A nanobody against a bacterial glycosyl transferase family 28 protein

The starting design is a nanobody set against a largely helical surface of a bacterial glycosyl transferase family 28 C-terminal domain-containing protein. All structures and outcomes here come from computation, and no affinity has been measured.

Target sequence: MIFMTVGTQLTFDRMVQTVDGWCESRKTNAVFGQISDPGPKGYRPAYFEWRDFIAPDEFNRRYEEADLIIAHAGMGSIISALTMAKPIVIMPRKAVLGEHRNDHQLATAEKFADRSGVYVAWNETELPGLLDRLIENPPSANGEAASAFADPQLIGTVRDFIFSDRKAG

Starting design: QLQLVESGGGLVQPGGSLRLSCEASGSVYMILLMAWYRQAPGKQRELVAWIIIKGVTNYADSVKGRFTISRDNAKNTVYLQMNSLRPEDTAIYYCAATQIEGGELSSHWGKGTPVTVSS

Modelled complex:
């Protein structure tokens, strides 16, 4: 089972449309997608089940049950997959395409590109082939997550994210 | 909202032990990471230890071999067993947790529990 998420604040039609076409070509029903609100003129998938938003308990259940995560290159998505020992495919939004106000997601994808369990599709043309390879040769979740948290740079990045000027709650 | 409540702090002699607890309650979804931080008077807050949902741990160098972090996922509780305590371990100890809320990570902090190591 594959769970796709684009986050809750922005659509990501370039990725969603690519995954939709991949589902058609593979004749697969393995994908469920949370794609934000596409609006009246946004892209609506034809070949996989999707919702705009899902409740947190359903999000967690689908995340736990997934064998593979497909996501935008958000820090939250990557950290969640690594802590849950889930392999994750990420695609970064691009500011030049109007998908984000800056290229923060590109920088995030670059930071995690060499991490075990993280697989980067730098653009939509790479994504179907990457998905094909991962379906045919599923990665081991347990060893890859533990290895990722042994990396001092990853540990530092997670610490900085958690510790960024937060006061007691 | 997620609430974190620390307990187990107090006054202890050098070489002694304490066990801190922190229980999460309220709007609990999926807590990916729980951590202990400490802040001594006049010092910056520092990470002591953390543990992720799958049990992997990390420790500050100053506490390795003396402190042990553990968690009980069923009770949404994290523990810090502090052995061989030193006066320099005197601080307010804060519990922190990071969880997924609607596809985004959020971080939450407790109010802290004081630990004093003194004769």
């Amino acid at each position: 089972m594959i769970f796709m998420t684009v986050g809750t604040q922005l659509t990501f039609d370039r990725m969603v449309q690519t995954v939709d076409g991949w589902c058609e070509s593979r004749k697969t029903n393995a994908v469920f997608g949370q794609i934000s609100d596409p609006g009246p003129k946004g892209y609506r998938p034809a070949y996989f089940e999707w919702r705009d938003f899902i409740a947190p308990d359903e999000f967690n259940r689908r995340y736990e049950e997934a064998d593979l995560i497909i996501a935008h290159a958000g820090m939250g998505s990557i950290i969640s997959a690594l802590t849950m020992a889930k392999p994750i495919v990420i695609m970064p939004r691009k500011a030049v395409l109007g998908e984000h106000r800056n290229d923060h997601q590109l920088a995030t994808a670059e930071k995690f590109a060499d991490r075990s369990g993280v697989y980067v599709a730098w653009n939509e043309t790479e994504l179907p082939g990457l998905l094909d390879r991962l379906i045919e040769n599923p990665p081991s979740a347990n060893g890859e997550a533990a290895s990722a948290f042994a990396d001092p740079q990853l540990i530092g990045t997670v610490r900085d994210f958690i510790f960024s000027d937060r006061k007691a709650g | 909202q997620l609430q974190l409540v620390e307990s187990g702090g107090g006054l202890v002699q050098p070489g002694g032990s304490l066990r801190l607890s922190c229980e999460a309650s309220g709007s609990v979804y999926m807590i990916l990471l729980m951590a202990w931080y400490r802040q001594a008077p006049g010092k910056q807050r520092e990470l002591v230890a953390w543990i992720i949902i799958k049990g992997v741990t990390n420790y500050a160098d100053s506490v390795k071999g003396r402190f042990t972090i553990s968690r009980d996922n069923a009770k949404n509780t994290v523990y810090l067993q502090m052995n061989s305590l030193r006066p320099e371990d005197t601080a307010i100890y804060y519990c922190a947790a990071t969880q997924i809320e609607g596809g985004e990570l959020s971080s939450h902090w407790g109010k802290g529990t004081p630990v004093t190591v003194s004769s």

Numbering is sequential along each chain, without an antibody scheme. The binder's CDR1 lies across target P56, N60, S80 and M84, while CDR2 covers target T83, M84, F149, I155 and V158. CDR3 reaches target F59, G76 and I79, and binder framework residues Y37, R45 and W109 gather around target F163. Every edit is made in the binder, and each mutant is compared with the working design, the best so far.

With L32R in CDR1, predicted binding is about unchanged. Leucine rests against target S80 and M84. Arginine keeps both, adds T83, and hydrogen bonds to target N60 and the S80 backbone. The cost of partly burying a charge may offset these gains, so leucine stays.

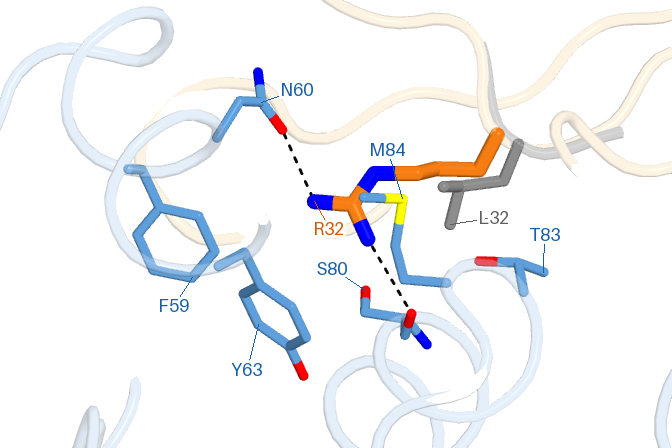
L32R near target N60, S80, T83 and M84, with the old side chain gray, the new one orange and target residues blue. Only one of the repeated predictions is pictured each time, with dashes for its possible hydrogen bonds; only those that persist from model to model count as bonds in the text.

Y29M, also in CDR1, leaves the modelled interface about as good as before. Both side chains lie against target P56, suggesting that this contact needs no aromatic ring. Tyrosine is retained.

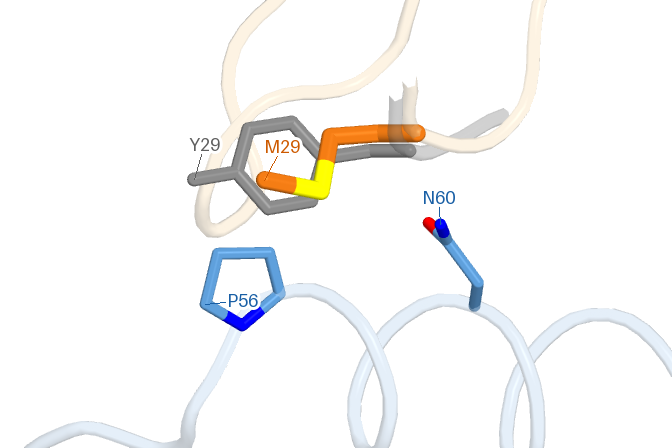
Y29M beside target P56 and N60.

N58I in CDR2 is expected neither to help nor to hurt. Isoleucine meets target I155 as asparagine does, while binder I53 loses target M84. A more hydrophobic side chain brings no evident advantage here and is not kept.

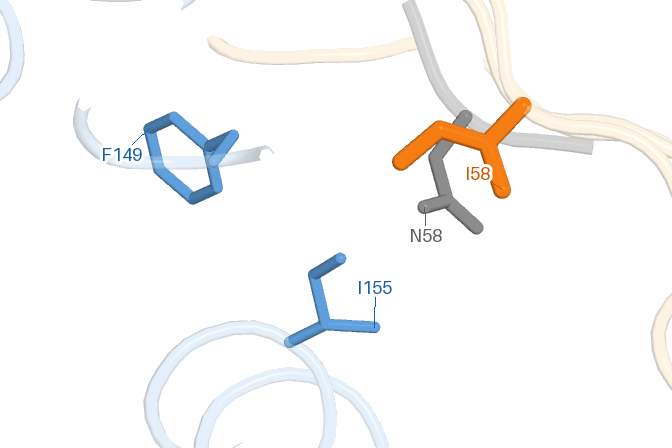
N58I with target F149 and I155.

The CDR3 mutant S107M is about as likely to bind as the working design, by the model. A backbone hydrogen bond to target R166 gives way to a nonpolar contact with target I162, and the pose shifts, rearranging CDR1 contacts. The trade appears even, and serine stays.

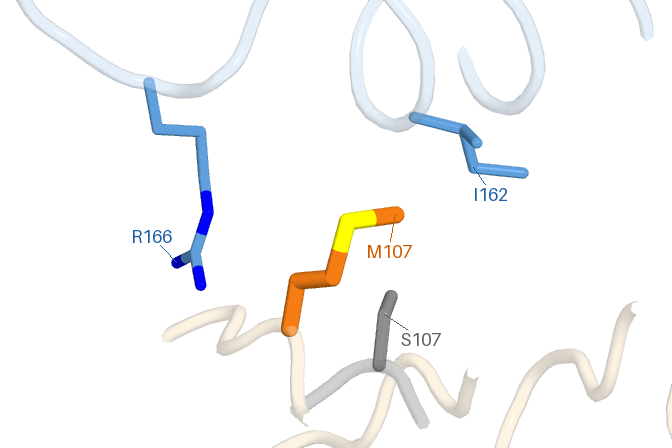
S107M with target I162 and R166.

G103M in CDR3 makes little predicted difference. Glycine only grazes target F59, whereas methionine reaches target T5 and S77 in a shifted pose. Added contact does not by itself make a better design, and the edit is set aside.

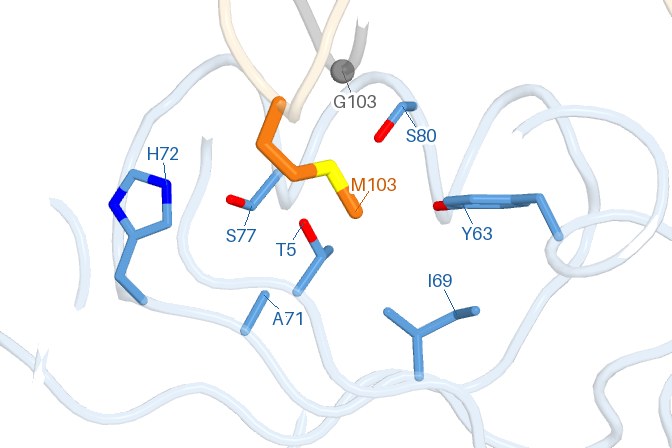
G103M among target T5, Y63, H72 and S77.

Next door, E104N is predicted to leave the complex about equally stable. Glutamate brushes target T8 and asparagine has no lasting partner, so the charge seems to matter little. The starting sequence remains the working design.

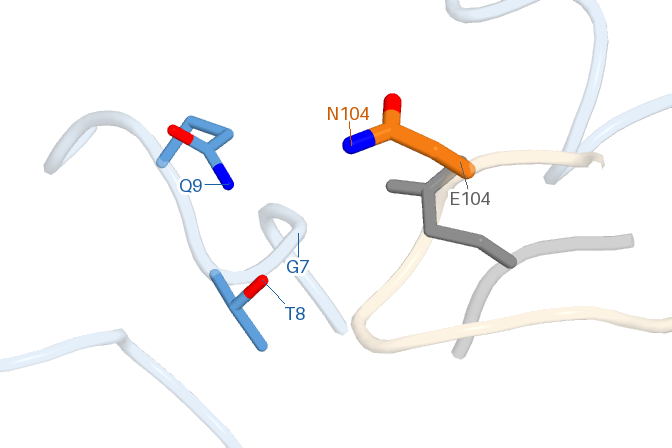
E104N near target G7, T8 and Q9.

Together, G103K and L105Q are predicted to impair binding severely. Binder L105 normally sits against target G76, I79 and F161, but the mutant cannot be placed reliably, so its contacts are unknown. A polar amide may suit that nonpolar patch poorly, although this pair alone cannot separate the edits. Both are dropped.

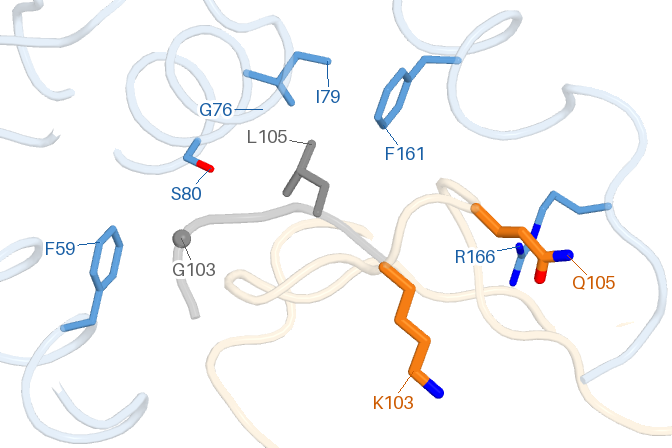
G103K and L105Q laid onto the earlier design's pose, with target F59, G76, I79 and F161.

With L33I in CDR1, the modelled interface improves. Leucine contacts target I162, and isoleucine keeps that contact while also reaching target T83. The two are equal in size and similarly hydrophobic, so the gain probably comes from shape, as isoleucine branches closer to the backbone. L33I enters the working design.

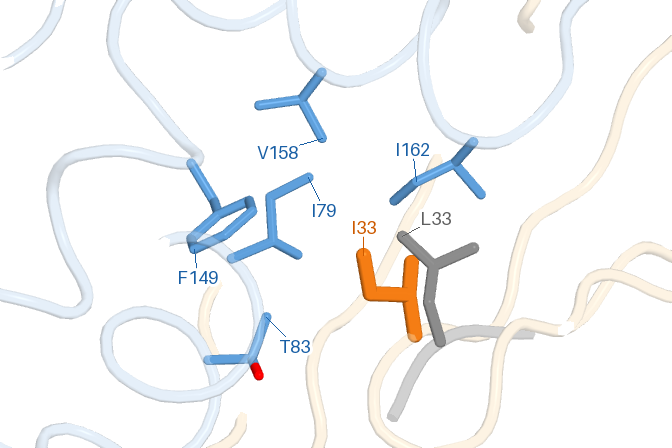
L33I among target I79, T83, V158 and I162.

E101T in CDR3 has no clear effect on predicted binding. Glutamate has no persistent target contact, while threonine settles against target P56. That small contact is apparently insufficient here, and the working design is unchanged.

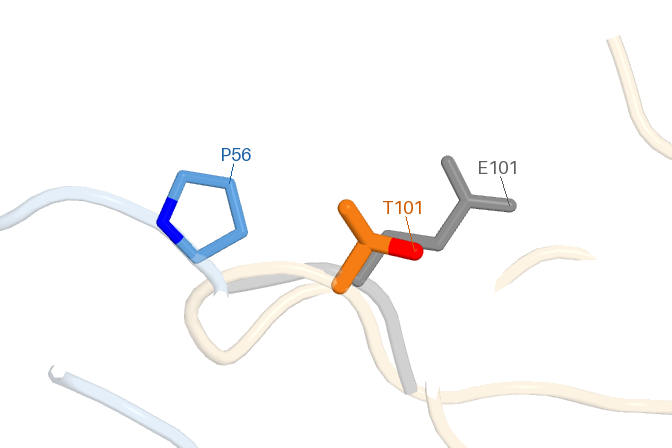
E101T beside target P56.

G103K by itself is expected to be neutral. Lysine lies against target T8, where glycine only skims F59, and it is not kept. Its tolerance points to L105Q as the likelier cause of the earlier pair's loss, though the background now includes L33I.

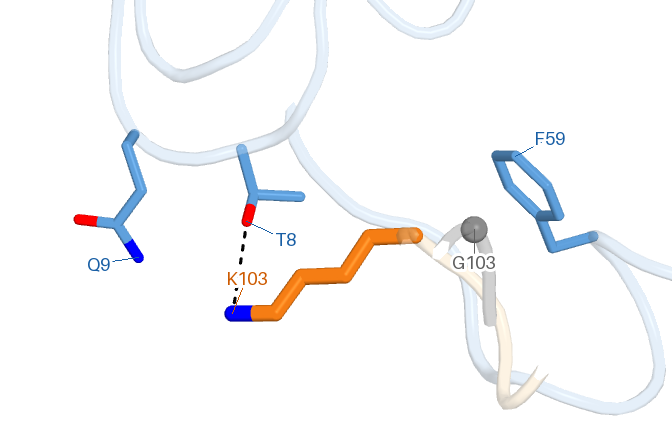
G103K with target T8, Q9 and F59.

E104P is predicted to stabilize the complex. Both residues make only glancing contact with target T8, so contacts do not explain the gain. Since asparagine also removes the charge without benefit, a plausible reason is that proline restricts the backbone and holds CDR3 in a useful shape. The working design now carries L33I and E104P.

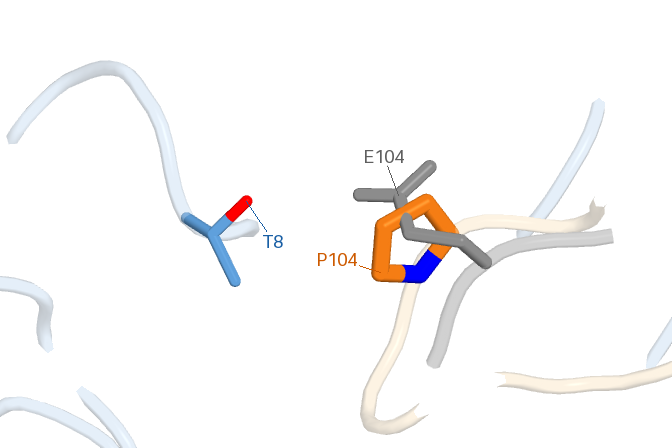
E104P beside target T8.

The CDR3 mutant G102F is less likely to bind, by the model. Glycine lies at the edge of contact with target T8, P56 and F59, and the much larger phenylalanine merely brushes target T8 and I54. The ring seems to find no pocket, and the loop may need glycine's backbone freedom. Glycine stays.

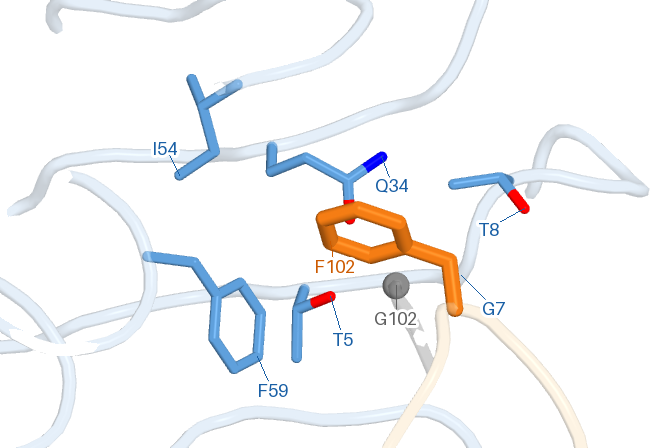
G102F near target T8, I54 and F59, with the old binder laid onto the new pose.

When I100Y and G103M are combined in CDR3, the modelled interface deteriorates. Tyrosine keeps isoleucine's contacts with target F59 and S80 and adds G76 and S77, while methionine reaches target G7, T8 and Q9. The pose shifts, and binder W50 and N58 lose target R159 and I155, respectively. Extra bulk in CDR3 may pull CDR2 out of position. G103M is neutral on the starting design, which casts suspicion on tyrosine or the combination, and neither edit is kept.

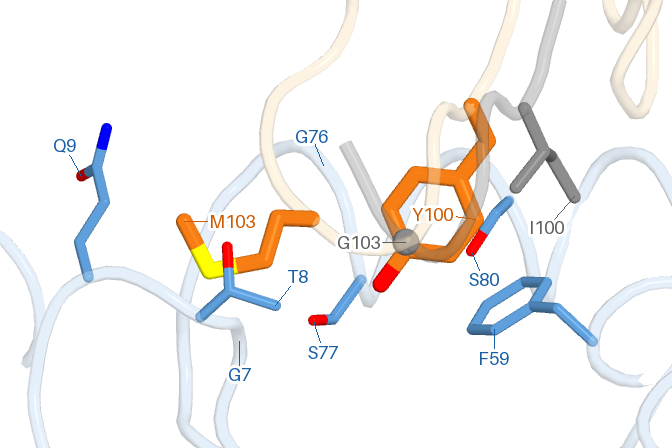
I100Y and G103M with target T8, F59, G76, S77 and S80.

I52W with I53N, in CDR2, is predicted to destabilize the complex greatly. Binder I52 normally fits against target T83 and F149, and binder I53 against target M84. The mutant has no trustworthy placement. Tryptophan may be too large, or asparagine too polar beside methionine, but their effects are not separated. Both isoleucines remain.

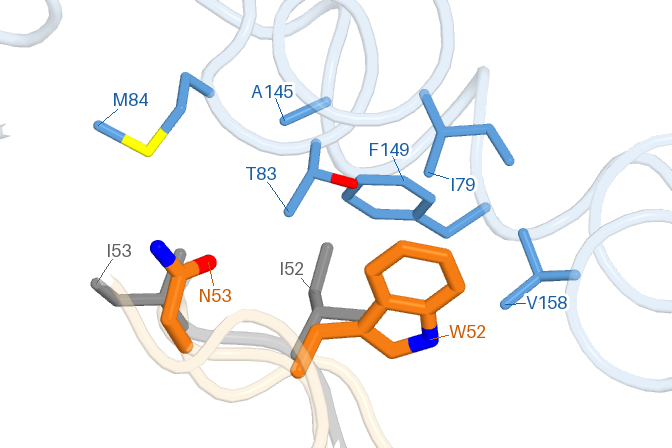
I52W and I53N near target T83, M84 and F149.

Pairing E101T with S106E in CDR3 is predicted to improve binding. Threonine again rests on target P56, and the new glutamate grazes target I162, where serine has no regular partner. Elsewhere, binder I33 and T98 gain target F163, and binder I100 forms a backbone hydrogen bond to target N60, suggesting a better seated loop. E101T alone is neutral before E104P is present, so the gain could come from S106E, the pair, or their interplay with proline. Both edits are carried forward.

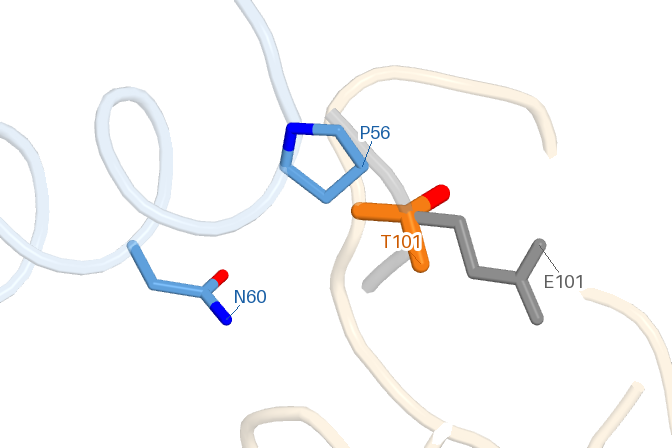
E101T with target P56 and N60.

T98E with L105I, both in CDR3, is expected to hurt badly. Threonine contacts target I162 and F163, but glutamate keeps only I162. At binder position 105, isoleucine retains target G76 and I79 and exchanges I162 for F161. The pose shifts, and binder I33, W50 and A96 all lose target F163. A charge beside that aromatic ring, or altered branching at 105, could loosen the nonpolar cluster. Neither edit is isolated, and both are discarded.

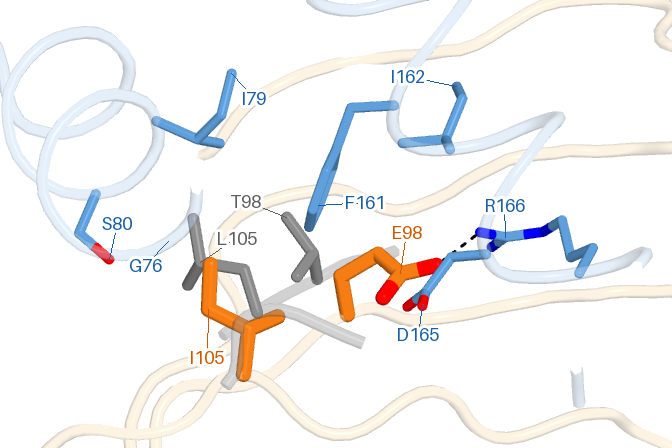
T98E and L105I with target G76, I79, F161 and I162.

Y29H in CDR1 with A97Y in CDR3 is predicted to impair binding. Histidine replaces tyrosine's packing against target P56 and D57 with a hydrogen bond to D57. Alanine 97 lightly touches target F163, whereas tyrosine there finds no stable partner. Binder T98, I100 and T101 lose target F163, Y63 and P56, respectively. Lost packing at 29 or bulk at the base of CDR3 may be responsible, and the pair is not kept.

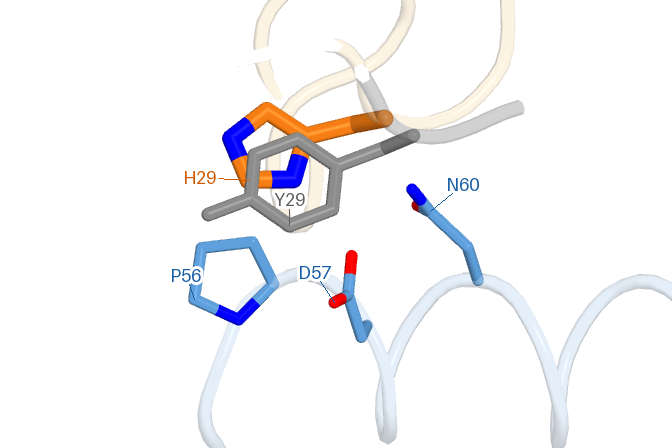
Y29H beside target P56, D57 and N60.

The best design overall carries L33I, E101T, E104P and S106E. By the model, it is far more likely to bind than the start, and its interface is predicted with confidence.

Final design: QLQLVESGGGLVQPGGSLRLSCEASGSVYMILIMAWYRQAPGKQRELVAWIIIKGVTNYADSVKGRFTISRDNAKNTVYLQMNSLRPEDTAIYYCAATQITGGPLESHWGKGTPVTVSS

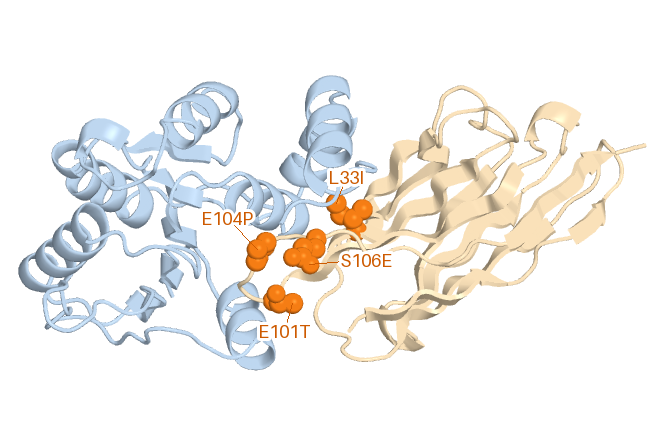
The final complex, with the target pale blue, the binder pale orange and the side chains that differ from the start as orange spheres.

For this target, the predictions favor a mostly nonpolar interface of closely fitted side chains. Target F163 is surrounded by binder I33, Y37, W50, A96, T98, S107 and W109, with a salt bridge nearby between binder R45 and target D165. Target T83, M84 and F149 are covered by hydrophobic residues at binder positions 30, 32, 33, 52 and 53, with isoleucine preferred over leucine at 33 and arginine tolerated at 32. In CDR3, the favored arrangement puts binder I100 against target F59 and Y63, and binder L105 against target G76, I79 and I162. It keeps glycine at 102 and proline at 104, with T101 and E106 taken together.

Binder positions 29, 58, 103 and 107 accept the single edits tried without predicted gain. The predictions disfavor an aromatic ring at 102 and, on the less certain evidence of paired edits, extra bulk at 52, 97 or 100, polar residues at 53 or 105, and charge at 98. They favor preserving the fit across these nonpolar patches over simply adding contacts.